# Designing a minibinder for a SpoIIAA-like protein

The target is a SpoIIAA-like protein from Pontibacter, and the sequence shown may be one domain of it.

Target sequence: MLLHRDGLIELNYDPATDILSVSWPDINIYSRTQITYSFAKLREVIAFYDIKKLLIDSRFNQVLIDEEAYSELIRELHGNLRSTRLAMTARLGSLTKLREEKAKQHAKQLIDELKPSFAFRNFDDAGMALQWLKAG

Starting minibinder, 73 residues: NNKEVLYIKKEYGGVITPIIVAKLEDGTYRLILIIKVKEKNKKLTIVKKGLTKEELEEILKYVDDLIEYAKSL

Backbone model:
Amino acid sequence: MLLHRDGLIELNYDPATDILSVSWPDINIYSRTQITYSFAKLREVIAFYDIKKLLIDSRFNQVLIDEEAYSELIRELHGNLRSTRLAMTARLGSLTKLREEKAKQHAKQLIDELKPSFAFRNFDDAGMALQWLKAG
Amino acid sequence: NNKEVLYIKKEYGGVITPIIVAKLEDGTYRLILIIKVKEKNKKLTIVKKGLTKEELEEILKYVDDLIEYAKSL
Repeated sequence: MLLHRDGLIELNYDPATDILSVSWPDINIYSRTQITYSFAKLREVIAFYDIKKLLIDSRFNQVLIDEEAYSELIRELHGNLRSTRLAMTARLGSLTKLREEKAKQHAKQLIDELKPSFAFRNFDDAGMALQWLKAG
Repeated sequence: NNKEVLYIKKEYGGVITPIIVAKLEDGTYRLILIIKVKEKNKKLTIVKKGLTKEELEEILKYVDDLIEYAKSL
């Protein structure tokens, strides 16, 4: 079921599994303000519906800002999610995407720094990501 | 597709009550019942899984009582 749609993200919720799915947006200097709004909406939906499991689909988006600027956005998102009861986040990436290994490493470094209340894992297979989310 | 999902949102007297029901492949139901009292900025969330149809229907009979309880918080 669709819980939110804007110009950057769609939040699709499966109430049978308690999994919220988001296709990660293209991130560039022109989308920065809208990204902040979309991240606030993601937090609002997770908090209102008491959602415990998040699937971030990063297979098809581009990040066209430098690493420090992206880290700032992710710190903002994590700060928003800290006020929720989110328990698990799976990041789904594509093995064929340019710089995917760097993206995995960067996501892990940020999570280690932020010490979130949720478990985090990278995946390159959608079935495995869903299996992990369902098992928790 | 086995996506039998019902979503009902009621708004009455300053209370928002989303009711989400999902029927699972094993024939059981999952209920997400949210009662938000706008004036008090308070929220009661009830999540039940593994419900029979009869158990689900019984819980739904008490929604008005749960709304009154949430208002008292």

The site on the target spans strand residues Met1, Leu2, Leu3, Tyr13 and Asp18, loop residues Pro15, Ala16, Thr17, Asp50 and Lys52, and helical residues Ala47, Phe48 and Tyr49. The binder meets it with side chains from four strands.

All structures and binding effects here are model predictions, not experimental findings. Every mutation is in the binder, and each variant is built on and compared with the reference, the best design so far.

## p.Val5Tyr and p.Ala22Ile

What happens when residues on strands 1 and 2 both grow?

Prediction: The variant is less likely to bind, by the model. In the reference, Val5 rests on target Pro15, and Ala22 on target Pro15 and Ala16. The variant has no reliable placement. Crowding around the proline is plausible, but neither mutation can be singled out.

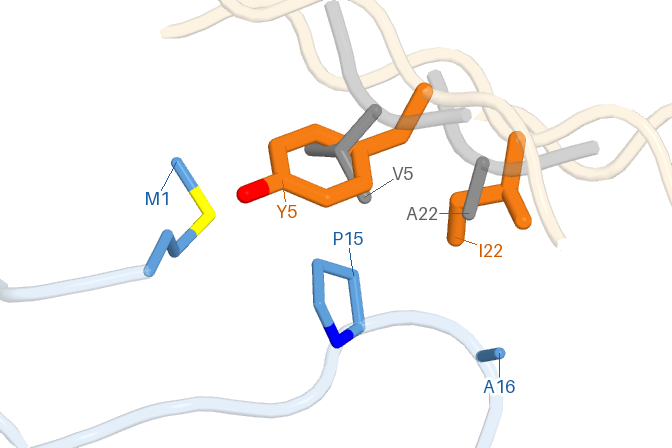
p.Val5Tyr and p.Ala22Ile near target Met1, Pro15 and Ala16, with old side chains gray, new ones orange and target residues blue. Throughout, dashed lines are the polar contacts of just the one model drawn; the discussion ignores those that don't recur across predictions.

## p.Ile20Val and p.Lys36Arg

How do conservative substitutions on strands 2 and 3 fare?

Prediction: The model makes binding less likely. Ile20 lies against target Met1, Pro15 and Tyr49, and Lys36 against target Phe48, whereas the variant's position is uncertain. Valine may fill less space, or arginine's broad tip may fit poorly.

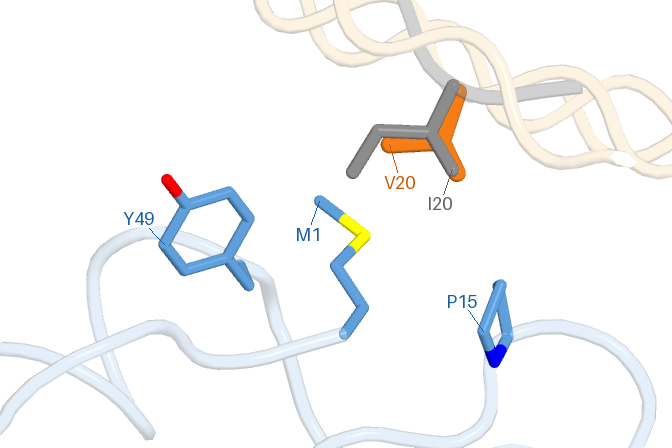
p.Ile20Val beside target Met1, Pro15 and Tyr49.

## p.Arg30Glu

What does reversing a charge on strand 3 do?

Prediction: Binding becomes less likely, by the model. Arg30 hydrogen-bonds to the backbone of target Pro15 and forms a salt bridge with target Asp18. Glutamate cannot donate that bond and would repel the aspartate, which may explain why no convincing complex emerges.

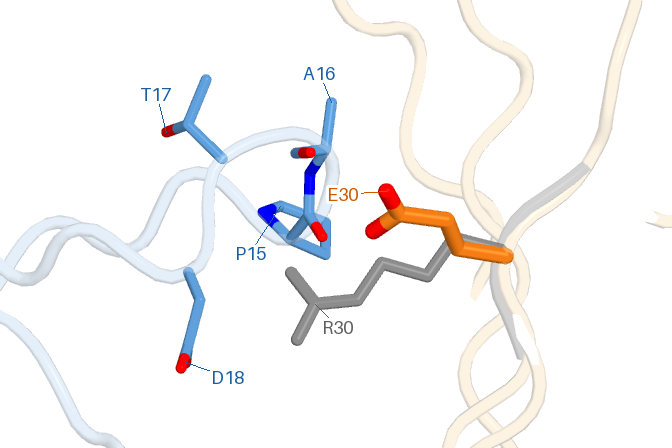
p.Arg30Glu, laid onto the reference pose, near target Pro15, Ala16, Thr17 and Asp18.

## p.Pro18Ala

What follows from exchanging a strand 2 proline for alanine?

Prediction: This variant is more likely to bind, by the model, and becomes the reference. Alanine keeps the contact with target Phe48, and binder Lys9 and Ile16 now reach that ring too. Proline lacks a backbone NH and suits strands poorly, so removing it may let the sheet settle.

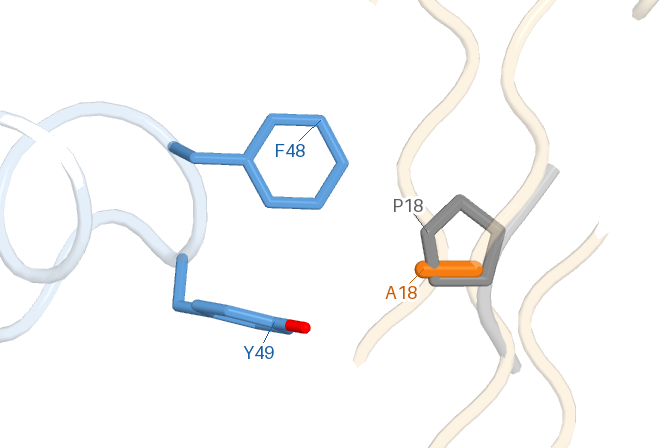
p.Pro18Ala beside target Phe48 and Tyr49.

## p.Tyr7Arg

How does arginine compare with tyrosine on strand 1?

Prediction: The model rates it less likely to bind. Tyr7 touches target Met1 and Tyr49 and hydrogen-bonds to the latter. Arginine keeps Met1 and bonds to the backbone of target Leu2, but leaves Tyr49, while binder Val5 loses target Pro15. The new bond apparently cannot make up for the lost packing and bond to Tyr49.

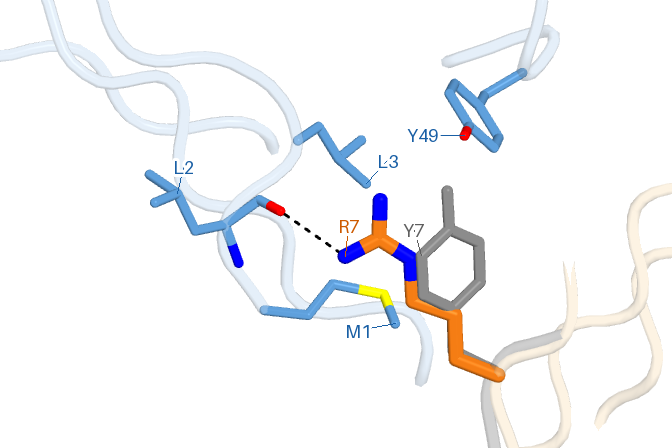
p.Tyr7Arg among target Met1, Leu2, Leu3 and Tyr49.

## p.Ile34Met

What if a branched strand 3 residue becomes long and flexible?

Prediction: Binding is far less likely, by the model. Ile34 sits against target Phe48 and Tyr49, but with methionine the binder finds no dependable position. The longer chain may not fit beside these rings.

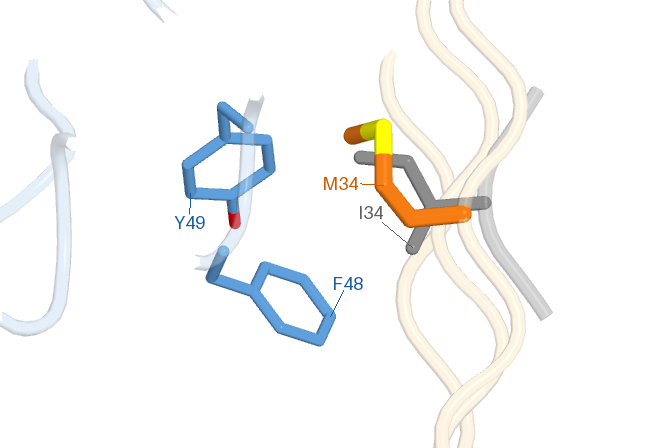
p.Ile34Met beside target Phe48 and Tyr49.

## p.Thr45Met

What does methionine do in place of a strand 4 threonine?

Prediction: The modelled likelihood of binding is about the same, so the reference stays. Either residue touches target Asp50. Binder Arg30 gains packing and a backbone hydrogen bond at target Ala16, while binder Ala22 loses that residue and binder Ile32 loses target Tyr13. These shifts may cancel.

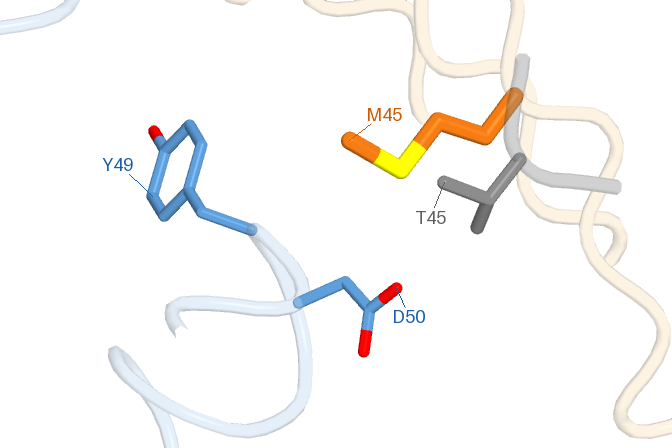
p.Thr45Met near target Tyr49 and Asp50.

## p.Ile34Ala and p.Val47Ile

What comes of shrinking a strand 3 residue while enlarging one on strand 4?

Prediction: By the model, the variant is far more likely to bind, and both mutations enter the reference. Ala34 keeps target Phe48 but gives up Tyr49, and Ile47 reaches target Asp50, where valine had no lasting contact.

Elsewhere, binder Ala18 gains target Tyr49, binder Ile20 gains target Tyr13, and binder Arg30 bonds to the backbone of target Ala16. Binder Lys9 and Ala22 lose target Phe48 and Ala16 respectively, and binder Lys43 loses a bond to the Phe48 backbone. Less bulk at 34 may let the sheet sit closer, consistent with the methionine result, but the credit cannot be divided between the mutations.

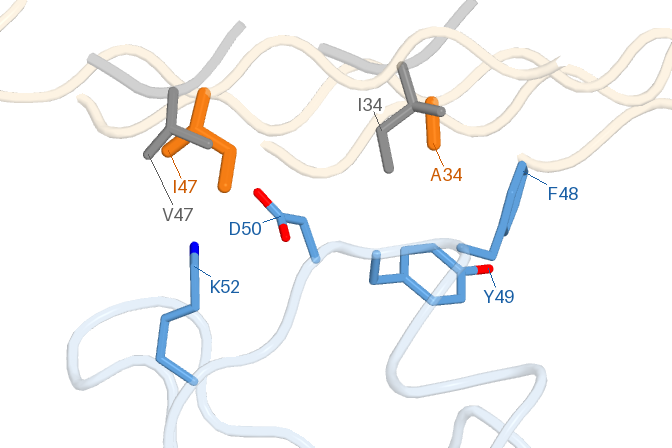
p.Ile34Ala and p.Val47Ile near target Phe48, Tyr49, Asp50 and Lys52.

## p.Ile20Glu and p.Asn41Thr

How does an acid on strand 2 fare alongside a threonine on strand 4?

Prediction: The pair leaves the design far less likely to bind, by the model. Ile20 nestles among target Met1, Tyr13, Pro15 and Tyr49, while Asn41 makes no consistent contact. The variant cannot be placed reliably. Burying a charge in that largely nonpolar patch is the likelier cause, though it is not tested alone.

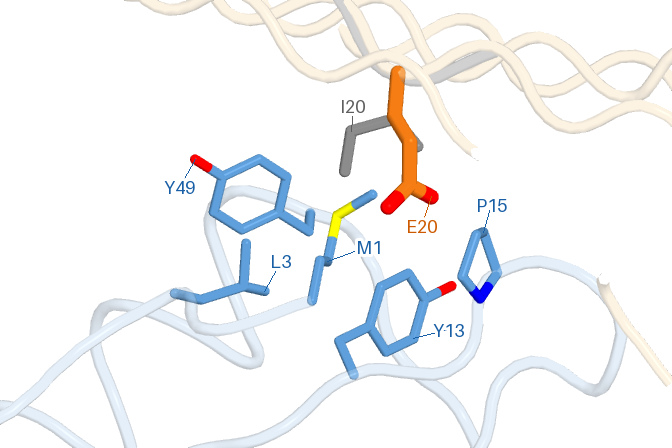
p.Ile20Glu, laid onto the reference pose, among target Met1, Leu3, Tyr13, Pro15 and Tyr49.

## p.Lys43Ile

What happens when a strand 4 lysine turns hydrophobic?

Prediction: The model finds binding more likely, and this variant becomes the reference. Lysine's hydrogen bond to the backbone of target Ala47 gives way to isoleucine packing against target Phe48. Covering the ring may be worth more than a bond for which water competes, and isoleucine also suits strands.

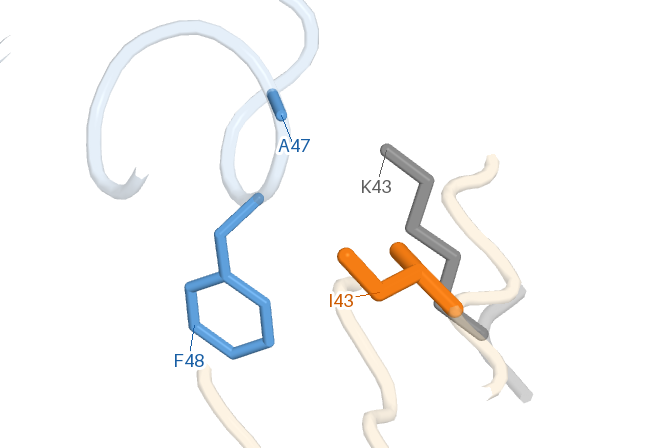
p.Lys43Ile beside target Ala47 and Phe48.

## p.Arg30Glu and p.Ile32Met

What does the charge reversal do with a methionine next to it on strand 3?

Prediction: Modelled binding is far less likely. Arg30 now bonds to the backbone of target Pro15 and Ala16, and Ile32 lies on target Tyr13 and Tyr49. The variant has no trustworthy pose. The earlier glutamate result points to position 30, leaving methionine's share unknown.

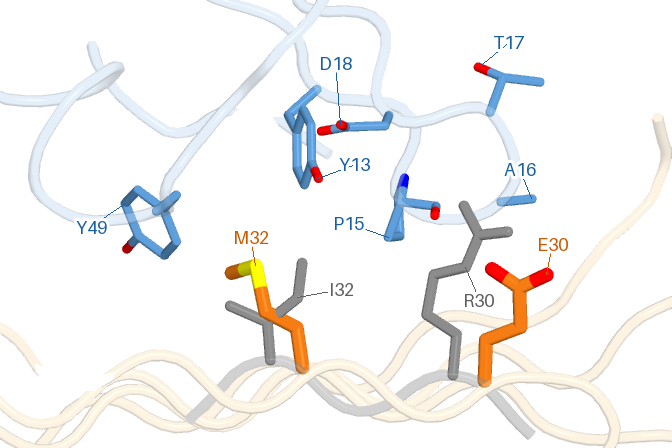
p.Arg30Glu and p.Ile32Met near target Tyr13, Pro15, Ala16, Asp18 and Tyr49.

## p.Arg30Trp

How does a large aromatic residue fare at the same position?

Prediction: It makes the design far less likely to bind, by the model. Tryptophan covers target Pro15, Ala16 and Asp18, but arginine's backbone hydrogen bonds are gone. This loop seems to need well-placed donors more than surface coverage.

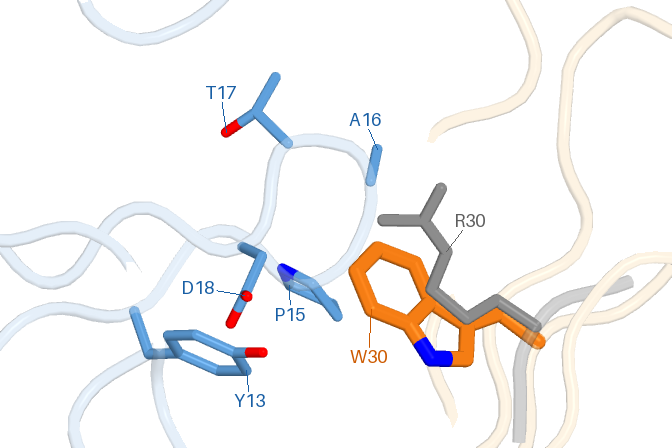
p.Arg30Trp beside target Tyr13, Pro15, Ala16, Thr17 and Asp18.

## p.Ala18Thr

What is the effect of a small branched residue here on strand 2?

Prediction: By the model, binding is far less likely. Ala18 tucks against target Phe48 and Tyr49, whereas the threonine variant lacks a clear binding position. Threonine suits strands, so its added bulk or buried hydroxyl is the more plausible problem.

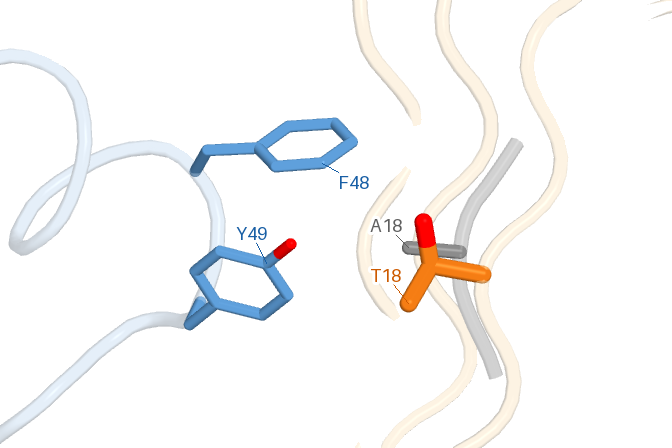
p.Ala18Thr beside target Phe48 and Tyr49.

## p.Leu24Met

What if a strand 2 leucine becomes methionine?

Prediction: The variant is about as likely to bind, by the model, and is not carried forward. Both side chains touch target Ala16, although binder Val5 loses target Met1. Either hydrophobic residue seems adequate here.

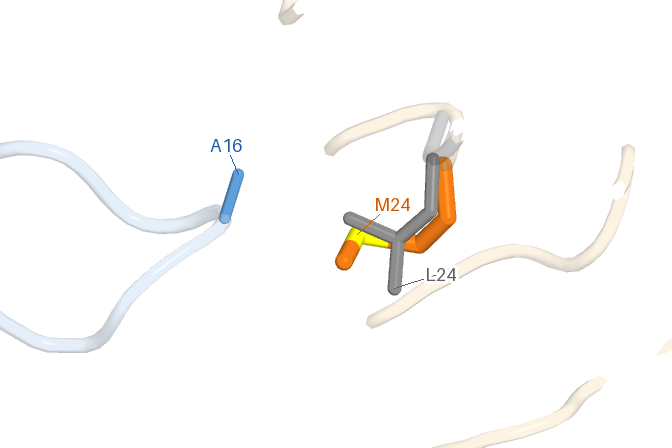
p.Leu24Met beside target Ala16.

## p.Ala22Asp

How does aspartate compare with this strand 2 alanine?

Prediction: The model judges it far less likely to bind. Ala22 rests on target Pro15, and with aspartate no firm placement is found. A carboxylate would probably shed water against the proline ring without gaining a polar partner.

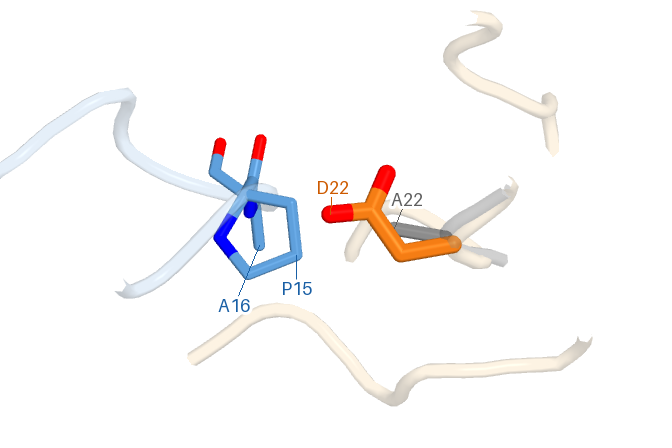
p.Ala22Asp, laid onto the reference pose, near target Pro15 and Ala16.

## p.Lys9Ile

What happens when a strand 1 lysine turns hydrophobic?

Prediction: The design becomes less likely to bind, by the model. Lysine only grazes target Tyr49, and isoleucine only grazes that residue and target Met1. Binder Lys3 and Ala22 gain target Ala16, but binder Val5 loses Met1, and binder Tyr7 loses target Leu3 and its hydrogen bond to Tyr49. The cost may come from disturbing these neighbours.

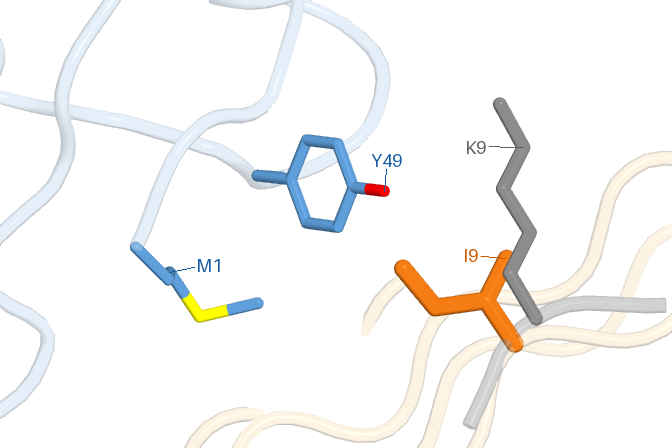
p.Lys9Ile near target Met1 and Tyr49.

## p.Val5Phe and p.Ile32Thr

What comes of a ring on strand 1 and a polar residue on strand 3?

Prediction: The model sees little change in the likelihood of binding, and the reference stands. Phe5 keeps valine's contacts with target Met1 and Pro15, while Thr32 loses target Tyr13 and only brushes Tyr49. Binder Arg30 trades its bond to target Ala16 for one to Tyr13 and a salt bridge with target Asp18. Position 5 can evidently hold a ring in this setting, though opposing effects may be hidden.

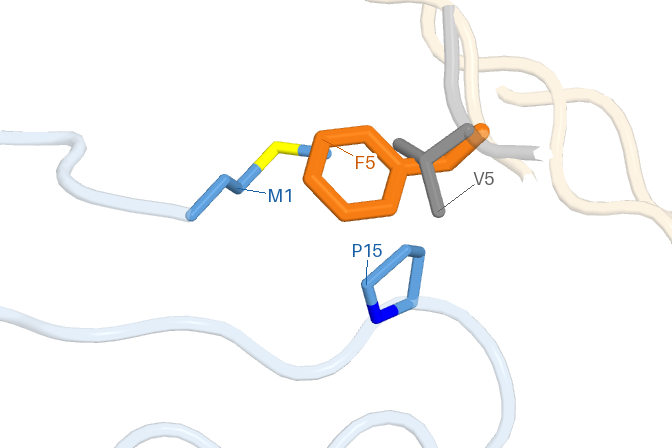
p.Val5Phe beside target Met1 and Pro15.

## p.Thr45Tyr

How does tyrosine fare in place of this strand 4 threonine?

Prediction: Binding, as modelled, is far less likely. Thr45 now bonds to the backbone of target Phe48 and touches target Tyr49 and Asp50. Tyrosine bonds to the target Ala47 backbone instead and packs against Phe48 and Asp50. Binder Arg30 also shifts from target Ala16 to a salt bridge with Asp18. Flexible methionine was tolerated in an earlier reference, so the rigid ring may be shifting the fit.

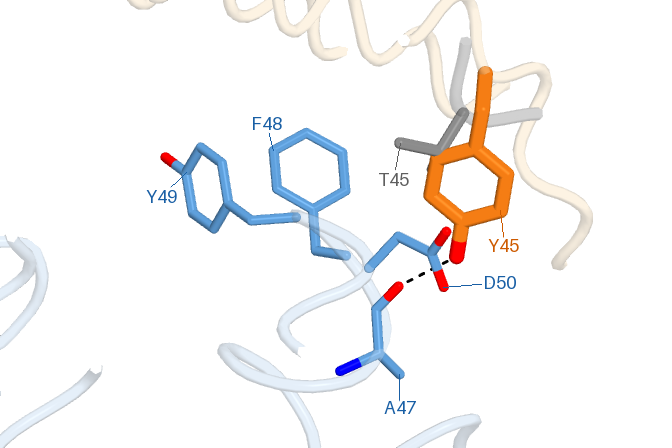
p.Thr45Tyr among target Ala47, Phe48, Tyr49 and Asp50.

## p.Ala18Leu and p.Arg30Gln

What follows from leucine on strand 2 with glutamine on strand 3?

Prediction: This variant is far less likely to bind, by the model, and adopts a different pose. Leu18 has no stable contact where alanine met target Phe48 and Tyr49. Gln30 just skims target Met1, without arginine's bonds to target Pro15 and Ala16. Earlier single mutations suggest that either change could be responsible.

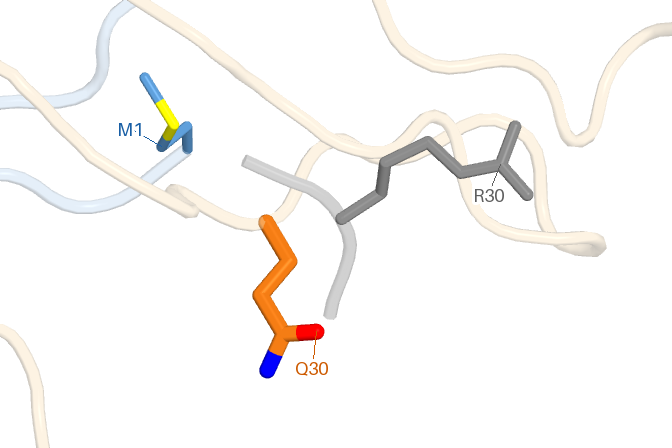
p.Arg30Gln near target Met1, with the old binder laid onto the new pose.

## The resulting design

The best design carries p.Pro18Ala, p.Ile34Ala, p.Lys43Ile and p.Val47Ile. By the model, it is far more likely to bind than the starting design, and its interface is predicted with confidence.

Final sequence: NNKEVLYIKKEYGGVITAIIVAKLEDGTYRLILAIKVKEKNKILTIIKKGLTKEELEEILKYVDDLIEYAKSL

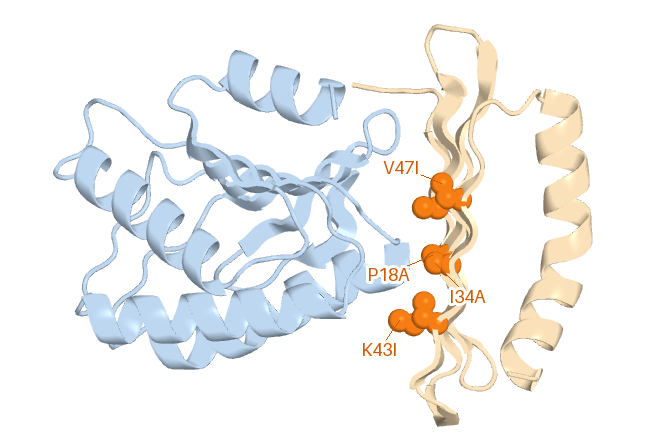
The whole final complex, with the target pale blue, the binder pale orange and side chains that differ from the start as orange spheres.

## What this target wants from a binder

Around target Phe48 and Tyr49, the predictions favor small residues bordered by hydrophobic ones. Binder Ala18 and Ala34 leave room for the rings, while binder Ile16, Lys36 and Ile43 flank Phe48. Binder Thr45 bonds to the Phe48 backbone and, with binder Ile47, meets target Asp50. The benefit of Ala34 and Ile47 is seen only as a pair.

Across target Met1, Tyr13, Pro15 and Tyr49, they favor nonpolar packing from binder Ile20, with Ala22 against the proline and Tyr7 supplying both a ring and a hydrogen bond to Tyr49. At the backbone of target Pro15 and Ala16, they favor the hydrogen-bond donors of binder Arg30. Binder positions 5, 24 and 32 appear more tolerant.

The predictions argue against acids at binder positions 20, 22 and 30, replacing Tyr7 or Arg30, and anything larger than alanine at 18. They also disfavor isoleucine at 9, methionine at 34 and tyrosine at 45.